# A nanobody on the helices of a cyclodeaminase/cyclohydrolase domain

The starting design is a 117-residue nanobody that rests mainly its CDR2 and CDR3 loops against helices of the target, a cyclodeaminase/cyclohydrolase domain-containing protein from Syntrophobacteraceae. All structures and binding effects described here are computed, not measured.

Target sequence: MQTDDAFLDALRKPRPDPGGGSAAAHGALMALCLLEKVVVLEKNRTHAARDKRGWWDGTLEELRRLEDDLKGLRTEDVAAYRRLASALKAENPDQGRDDAAEAALRVPLAIMETAAEALRTAAAVGRRCAIHLRADVAVAVEFLGSAVQAAYWIARANALLVQNPERQTRLVHIVRQGRDAGARRWRAVRRELEKDGEARRR

Starting nanobody: QVQLVESGGGLVQAGGSLRLSCAASGISVSFYIMAWYRQDPGKQRALVARIESFNLPTYDDSVKGRFTISRDNAKNTVHLQMNSLKPEDTAVYYCNAQKRGSSLQYWGQGTQVTVSS

Co-folded model of the target and the binder:
């Protein structure tokens, strides 16, 4: 209980970091932990009957890799903000500012991409897991989709700091396309879970 | 056991083209920041091109408009299309993979590109 509260305490302090990007990554990490629990439960359930464990083992390895990436991105969000803040104070801010703003938006873009990839994995888990575990998969799906949207706002804010208009327009477009792709995947996975749940009702 | 293996280097006349390939194993190129660096004789390695999330590229000013970085997730490869080559592009070219959210990097062994006048 107290260990889990430490991140929340850091978020509420009147300091610039950790901020929204770290919070988005943290939400995605909770989703990944739920998916890993589902996968381990399924791996243990299938142990003696048929060797479907290979698929579950590979999926667990993938989820752990995504988790490790997000832990790093949660930390890198703080570092990227600090580098941006330093660039904004520089004597010639126009040149350094645009480069720093672009560099800073790359972290939330990576969070968006990682969460969107995890959505694909969550869908595969949902199709294969026992019906009583699908609610936890659905919860993970909602956290992952929300992480895409949350990280989008941070990436967009950084893109809008770019002063060169053509560069800003290009970066805002890329960020928006990433958000739209993640949102489409989120909706598709949600529909699949809802339809399959209805088909299995007793 | 990450390995990056470059290929496609060689000797080419000025104005010509080469396509470098980087075959990755032990990682997925879709989940790493992939880049090409080059090392001019007597100098430090310098970034040539980088590709990140959502295929967002970065190019050194000296190669913009002439070089294009791309990746093929199905083949787990990264490419550098080099057009309108100049003698100044002569260097050893290295593939680089940086883990997202980390300073951890992997390097290939390099491939020589030589552009004759």
């Amino acid at each position: 209980m107290q260990t889990d509260d430490a991140f929340l305490d850091a978020l509420r302090k009147p300091r610039p970091d950790p901020g929204g990007g770290s919070a988005a990554a943290h939400g995605a990490l909770m989703a990944l932990c739920l998916l890993e629990k589902v996968v381990v439960l399924e791996k243990n359930r299938t142990h003696a009957a048929r060797d479907k464990r290979g698929w579950w083992d590979g999926t667990l390895e993938e989820l752990r890799r995504l988790e490790d990436d997000l832990k790093g991105l949660r930390t890198e969000d703080v570092a990227a903000y600090r580098r941006l803040a330093s660039a904004l104070k520089a004597e010639n801010p126009d040149q350094g500012r645009d480069d720093a703003a672009e560099a800073a938006l790359r972290v939330p873009l990576a969070i968006m991409e990682t969460a969107a990839e995890a959505l694909r994995t969550a869908a595969a888990v949902g199709r294969r897991c026992a019906i009583h575990l699908r609610a936890d998969v659905a919860v993970a799906v909602e956290f992952l989709g929300s992480a895409v949207q949350a990280a989008y706002w941070i990436a967009r804010a950084n893109a809008l700091l770019v002063q060169n208009p053509e560069r800003q327009t290009r970066l805002v477009h890329i960020v928006r396309q990433g958000r739209d792709a993640g949102a489409r995947r989120w909706r598709a996975v949600r529909r699949e879970l809802e339809k399959d749940g209805e088909a299995r009702r007793r | 056991q990450v390995q990056l293996v470059e290929s496609g280097g060689g000797l080419v006349q000025a104005g010509g083209s080469l396509r470098l390939s980087c075959a990755a194993s032990g990682i997925s190129v879709s989940f790493y920041i992939m880049a090409w660096y080059r090392q001019d004789p007597g100098k430090q390695r310098a970034l040539v091109a980088r590709i990140e999330s959502f295929n967002l590229p970065t190019y050194d000013d000296s190669v913009k408009g002439r070089f294009t970085i791309s990746r093929d997730n199905a083949k787990n490869t990264v490419h550098l299309q080099m057009n309108s080559l100049k003698p100044e592009d002569t260097a050893v070219y290295y593939c680089n993979a940086q883990k997202r959210g980390s300073s951890l990097q992997y390097w290939g062994q390099g491939t020589q590109v030589t552009v004759s006048s």

Numbering runs sequentially along each chain, not by an antibody scheme. In CDR2, binder Phe54 lies against target Leu109, Met112, Glu113 and Gly178, while binder Glu52 pairs with target Arg106. In CDR3, binder Lys99 and Arg100 face the target's acidic Asp68, Asp69 and Glu113. Each round mutates the incumbent, the best design so far.

## CDR3 and the acidic patch

Q: What happens on changing binder arginine 100 to histidine? The arginine salt-bridges target Asp69 and Glu113 and hydrogen-bonds to Thr114, close to the like-charged Arg65.

A: The variant is a poorer predicted binder and cannot be placed reliably on the target. Histidine, shorter and mostly neutral, probably cannot span the two acids.

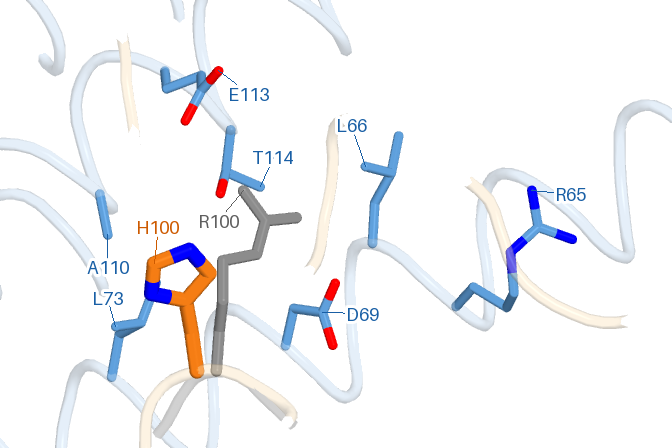
Arginine 100 to histidine, with the old side chain gray, the new one orange and target residues, including Asp69 and Glu113, blue. Each close-up shows one of several predicted models, with close polar atoms joined by dashes; a bond that most other predictions lack is treated as absent in the text.

Q: What about lysine 99 to serine? The lysine forms salt bridges with target Asp68 and Asp69.

A: This is a better predicted binder and becomes the incumbent. Ser99 hydrogen-bonds to target Asp69. Losing salt bridges hardly explains a gain, but a small side chain may fit more easily here.

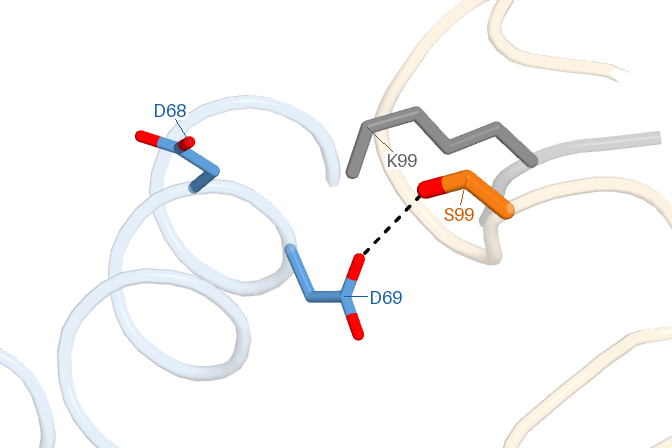
Lysine 99 to serine, beside target Asp68 and Asp69.

Q: How does glycine 101 to asparagine fare? The glycine only grazes target Asp68, Asp69, Gly72 and Leu73.

A: It gives a far poorer predicted binder, with no dependable pose. There may be no room for a side chain, or the loop may need backbone angles that glycine adopts most easily.

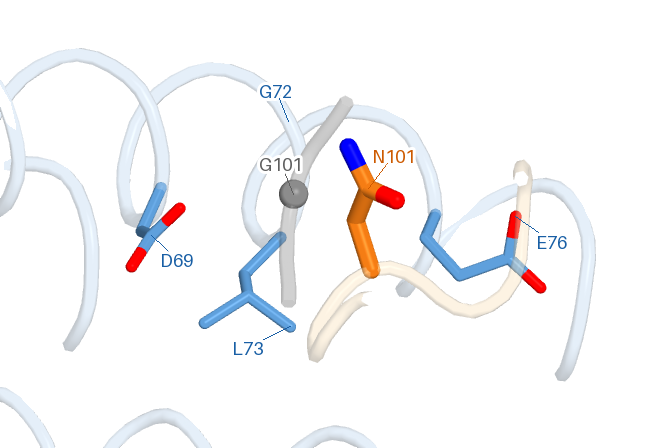
Glycine 101 to asparagine, near target Asp69, Gly72 and Leu73.

## Across the three loops

Q: What comes of combining phenylalanine 31 to threonine, asparagine 55 to aspartate and serine 103 to arginine? Phe31 rests on target Arg65 and Glu117, and the other two make no lasting contact.

A: Together they make a better predicted binder, and all three carry forward. Thr31 hydrogen-bonds to target Arg65 and still touches Glu117, Arg103 salt-bridges target Asp68, and binder Asp55 stays unengaged. Binder Ser99 loses its hydrogen bond. The new polar pairs plausibly help, though no single mutation can take the credit.

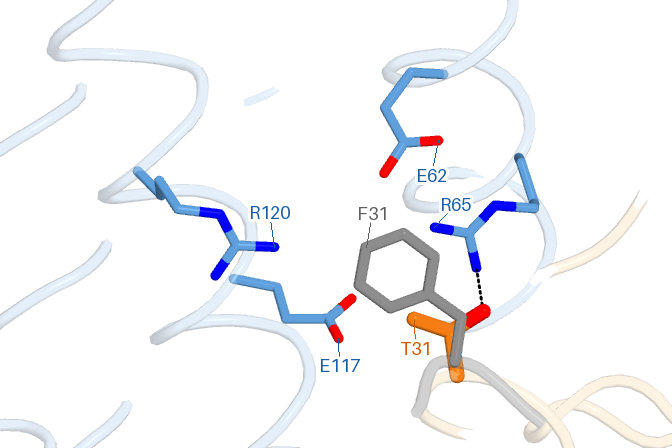
Phenylalanine 31 to threonine, with target Arg65 and Glu117.

Q: And phenylalanine 54 to isoleucine with glycine 101 to proline? Phe54 now contacts target Leu109, Glu113, Ile174 and Gly178, while Gly101 skims target Asp69, Gly72 and Leu73.

A: The result is a far poorer predicted binder whose placement is uncertain. Removing the ring, stiffening CDR3 or both could be responsible.

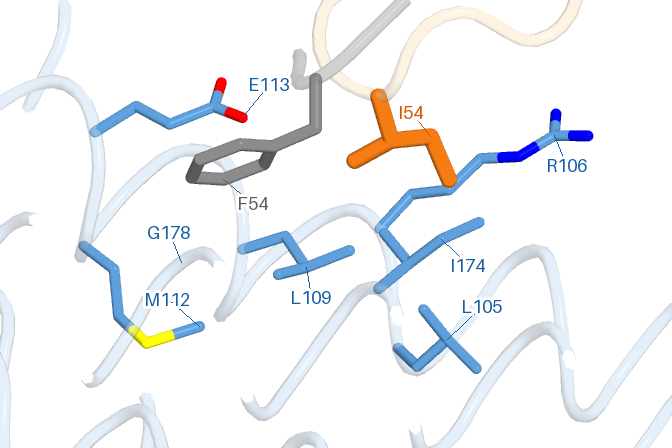
Phenylalanine 54 to isoleucine, among target Leu109, Glu113, Ile174 and Gly178.

Q: What follows from phenylalanine 54 to tyrosine, leucine 56 to lysine and leucine 104 to isoleucine? Phe54 sits as before, Leu56 leans on target Arg106 and Ile174, and Leu104 has no regular partner.

A: This variant is a poorer predicted binder. The pose shifts: Tyr54 hydrogen-bonds to target Arg106, Lys56 disengages, and binder Pro57 and Thr58 lose their hydrogen bonds to that arginine. Added polarity may suit this largely hydrophobic patch badly, but the mutations are not separated.

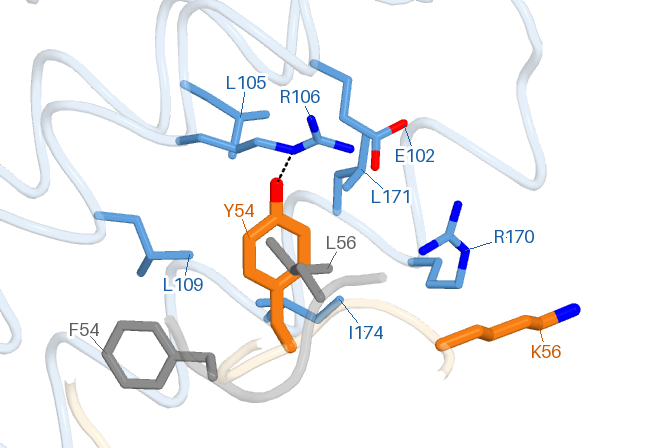
Phenylalanine 54 to tyrosine and leucine 56 to lysine, near target Arg106, Leu109 and Ile174.

Q: How about phenylalanine 54 to alanine, arginine 100 to phenylalanine and glycine 101 to serine? Phe54 covers the patch around target Leu109, Arg100 bridges target Asp69, Glu113 and Glu117, and Gly101 brushes the helix bearing target Gly72.

A: The combination is a far poorer predicted binder. In a different pose, Phe100 takes over the target's Leu109 and Ile174, Ser101 hydrogen-bonds to target Glu113, and Ala54 scarcely reaches target Arg170. The original orientation probably loses its anchors.

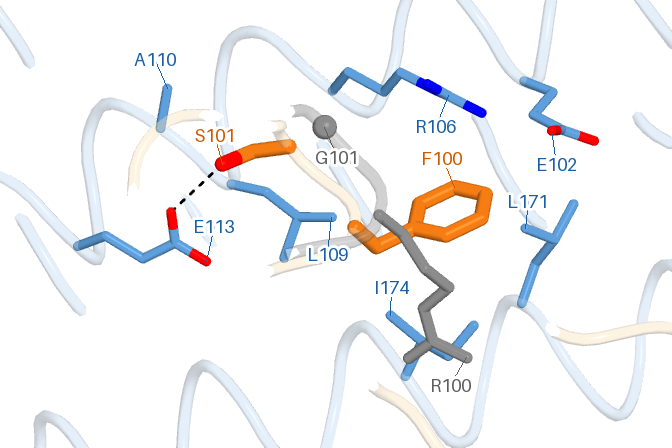
Arginine 100 to phenylalanine and glycine 101 to serine, near target Leu109 and Glu113, with the old binder overlaid on the new pose.

Q: What do serine 53 to threonine and glycine 101 to arginine do? Ser53 hydrogen-bonds to target Glu113, and Gly101 lightly touches target Asp69, Gly72 and Leu73.

A: They yield a far poorer predicted binder with no trustworthy pose. Crowding at binder position 101 would fit the asparagine result, although Thr53 may contribute.

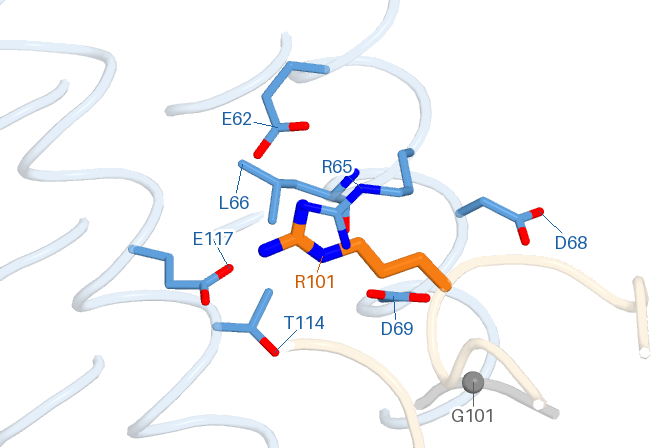
Glycine 101 to arginine, overlaid on the earlier design's pose, near target Arg65, Asp68 and Asp69.

## Around the target's Asp68, Asp69 and Glu113

Q: What is the effect of arginine 100 to lysine plus arginine 103 to asparagine? Arg100 pairs with target Asp69, Glu113 and Glu117, and Arg103 with target Asp68.

A: It is a comparable predicted binder, so the incumbent stays. Lys100 keeps the salt bridge to target Glu113, Asn103 makes no stable contact, and binder Phe54 and Gly101 gain backbone hydrogen bonds. A long, positive side chain at position 100 seems to preserve much of what matters.

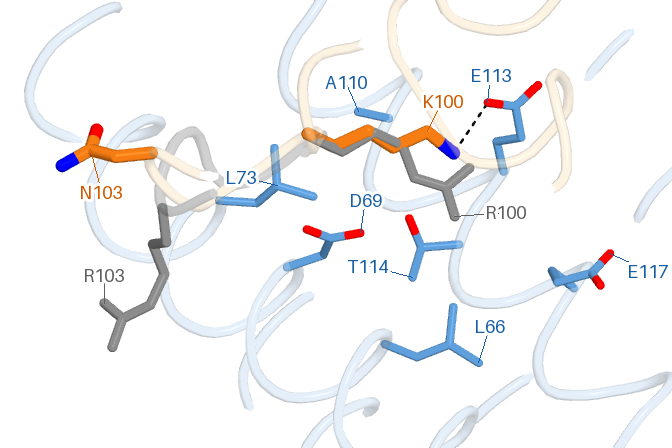
Arginine 100 to lysine and arginine 103 to asparagine, with target Asp69, Glu113 and Glu117.

Q: Where does serine 99 to glutamine lead? In the incumbent, the serine only just reaches target Asp69.

A: It leads to a poorer predicted binder. Gln99 hydrogen-bonds to target Asp69, while binder Phe54 and Leu56 leave target Ile174. As with lysine, a longer side chain may cost more in fit than its polar contact returns.

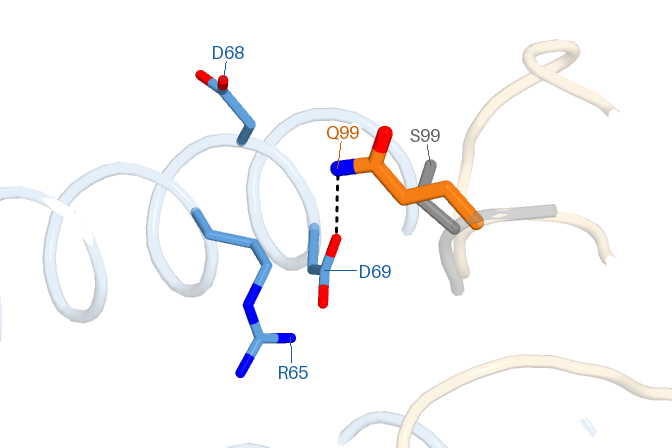
Serine 99 to glutamine, beside target Arg65, Asp68 and Asp69.

Q: What about serine 53 to alanine, serine 99 to lysine and arginine 103 to glutamine? The old residues respectively hydrogen-bond to target Glu113, graze Asp69 and salt-bridge Asp68.

A: This round produces a poorer predicted binder. Lys99 regains its salt bridges and Gln103 hydrogen-bonds to target Glu76, but Ala53 lacks the hydroxyl for target Glu113. The pose shifts, and binder Phe54 trades target Leu109 and Ile174 for Met112. Disturbed CDR2 seating may outweigh the new contacts.

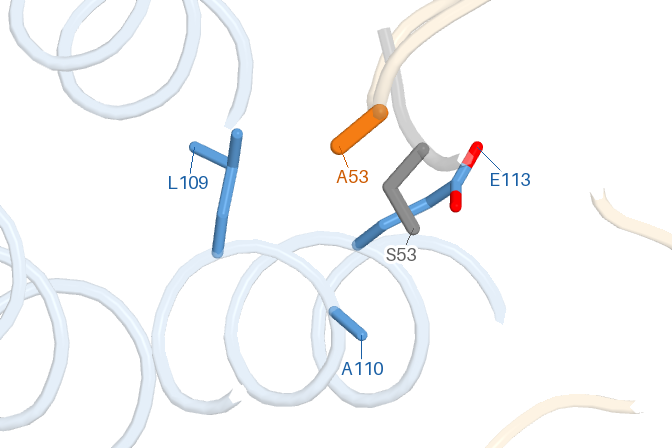
Serine 53 to alanine, against target Leu109, Ala110 and Glu113.

## CDR2 and the target's Arg106

Q: How does proline 57 to isoleucine turn out? The proline's backbone hydrogen-bonds to target Arg106.

A: A better predicted binder emerges and takes over as incumbent. Ile57 merely brushes target Arg170, but its neighbors rearrange: binder Phe54 gains target Met112, binder Leu56 moves onto target Leu109, and both leave target Ile174. Releasing proline's backbone constraint may let the loop settle.

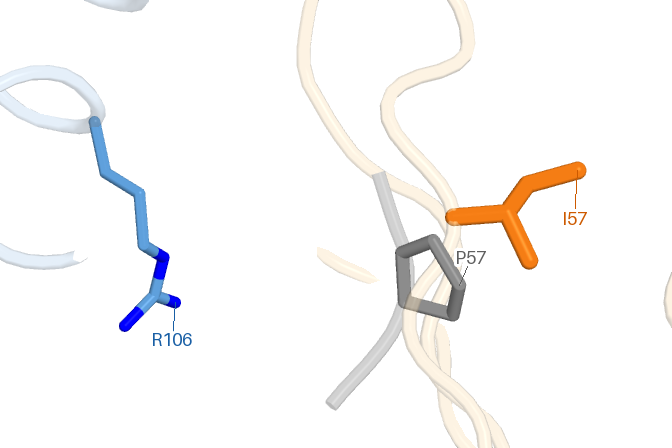
Proline 57 to isoleucine, with target Arg106.

Q: And glutamate 52 to tryptophan? The glutamate lies against target Arg106 and forms a salt bridge with it.

A: The tryptophan version is a poorer predicted binder. Trp52 still touches target Arg106, suggesting that the lost negative charge matters more than added bulk.

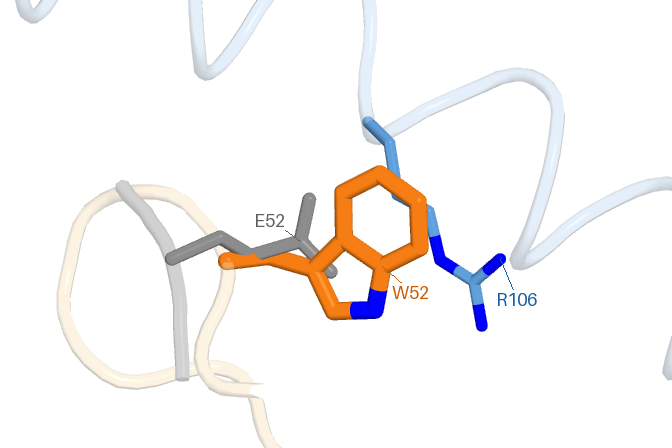
Glutamate 52 to tryptophan, next to target Arg106.

## The CDR3 flank and the CDR2 face

Q: What results from serine 102 to tyrosine with leucine 104 to glutamate? Ser102 hardly meets target Asp69, and Leu104 has no consistent contact.

A: The pair makes a better predicted binder, and both are kept. Tyr102 lies across target Leu73 and Glu76, while binder Arg103 engages target Asp68 and Gly72. Glu104 sits near the like-charged target Asp68, so the added packing is the likelier cause, though neither mutation is tested alone.

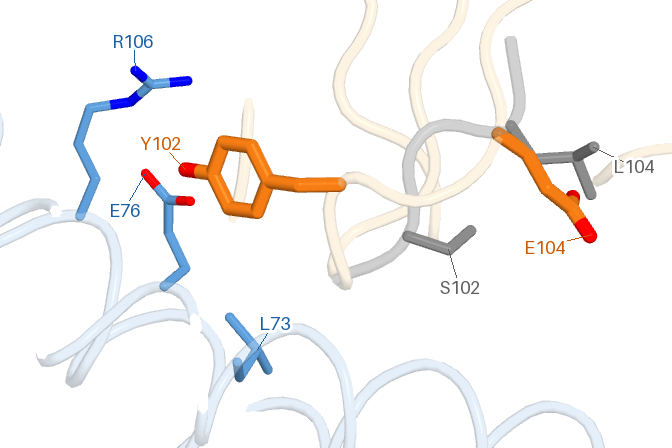
Serine 102 to tyrosine and leucine 104 to glutamate, with target Leu73 and Glu76.

Q: What happens with phenylalanine 54 to arginine? The ring now nestles against target Leu109, Met112, Glu113 and Gly178.

A: The design becomes a far poorer predicted binder. Arg54 salt-bridges target Glu113 but misses Met112 and Gly178, and binder Ser53 loses its hold on that glutamate. A charge pair apparently cannot replace the ring's packing.

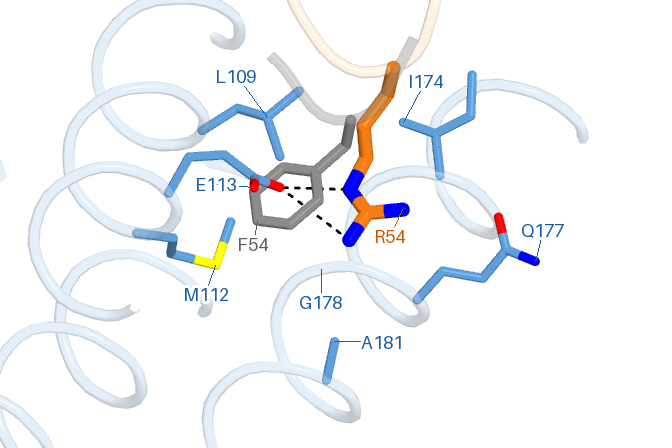
Phenylalanine 54 to arginine, among target Leu109, Met112, Glu113 and Gln177.

Q: How about arginine 50 to glycine? The binder's arginine presses against target Arg106, bringing positive charges together.

A: The mutant is a poorer predicted binder. Gly50 has no lasting contact, although binder Leu56 and Thr58 now reach target Arg106. Lost packing or a looser backbone may outweigh any relief from repulsion.

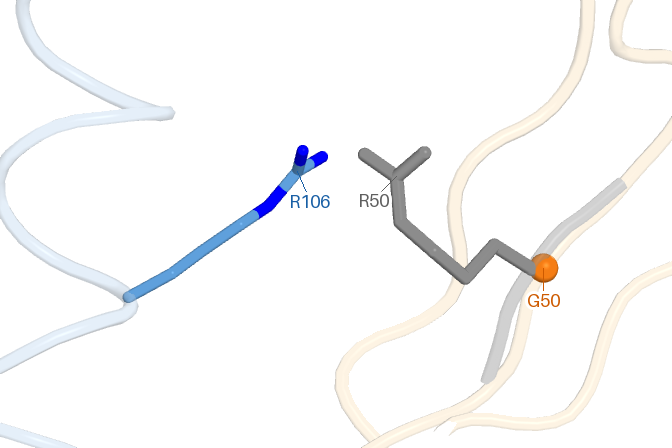
Arginine 50 to glycine, near target Arg106.

Q: What does phenylalanine 54 to isoleucine do alone? The ring's partners remain target Leu109, Met112, Glu113 and Gly178.

A: It makes a far poorer predicted binder. Ile54 keeps target Leu109 and Glu113 but loses Met112 and Gly178, and binder Ser53 loses packing too. Hydrophobicity seems insufficient without the ring's reach and flat shape.

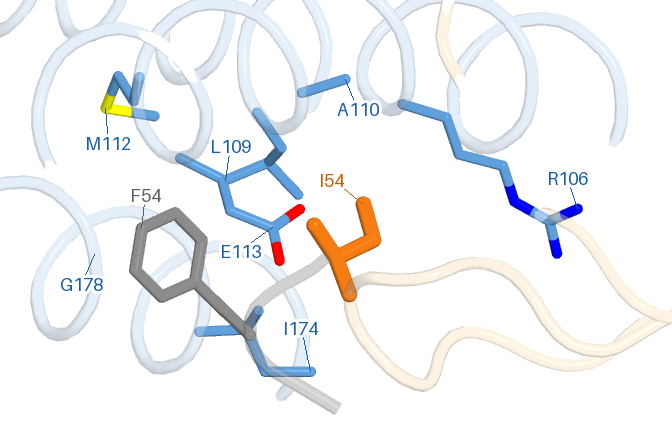
Phenylalanine 54 to isoleucine, with target Leu109, Met112, Glu113 and Gly178.

## The whole interface

The best design is a far better predicted binder than the start, and its interface is modelled with confidence. Its new residues are Thr31, Asp55, Ile57, Ser99, Tyr102, Arg103 and Glu104.

Final nanobody: QVQLVESGGGLVQAGGSLRLSCAASGISVSTYIMAWYRQDPGKQRALVARIESFDLITYDDSVKGRFTISRDNAKNTVHLQMNSLKPEDTAVYYCNAQSRGYREQYWGQGTQVTVSS

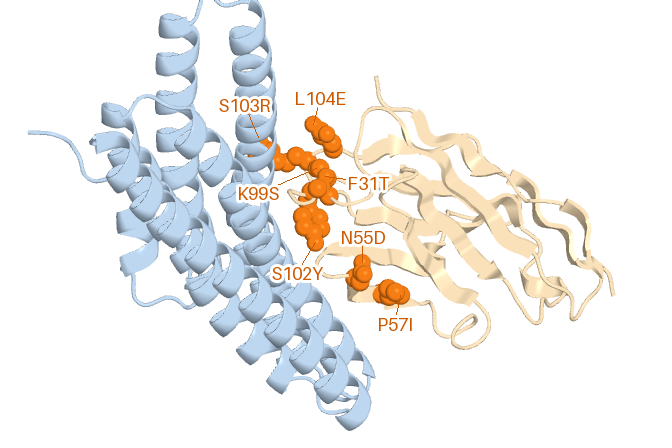
The final complex, with the target pale blue, the binder pale orange and side chains that differ from the start as orange spheres.

The predictions favor two anchors on the binder. One is phenylalanine at 54, against target Leu109, Met112, Glu113 and Gly178, supported by binder Ser53, a hydrophobic Leu56 and an acidic Glu52 facing target Arg106. The other is a long, positive side chain at 100, where arginine reaches target Asp69, Glu113 and Glu117.

Around these, they favor a small serine at binder position 99, glycine at 101, isoleucine over proline at 57 and arginine over glycine at 50. An aromatic residue at 102 for target Leu73 and arginine at 103 for target Asp68 also look useful, though both arrive alongside other mutations.

The changes to avoid, by these predictions, are replacing binder Phe54 or Gly101, removing the charge at 52 or 100, and lengthening residue 99 for the sake of an extra polar contact.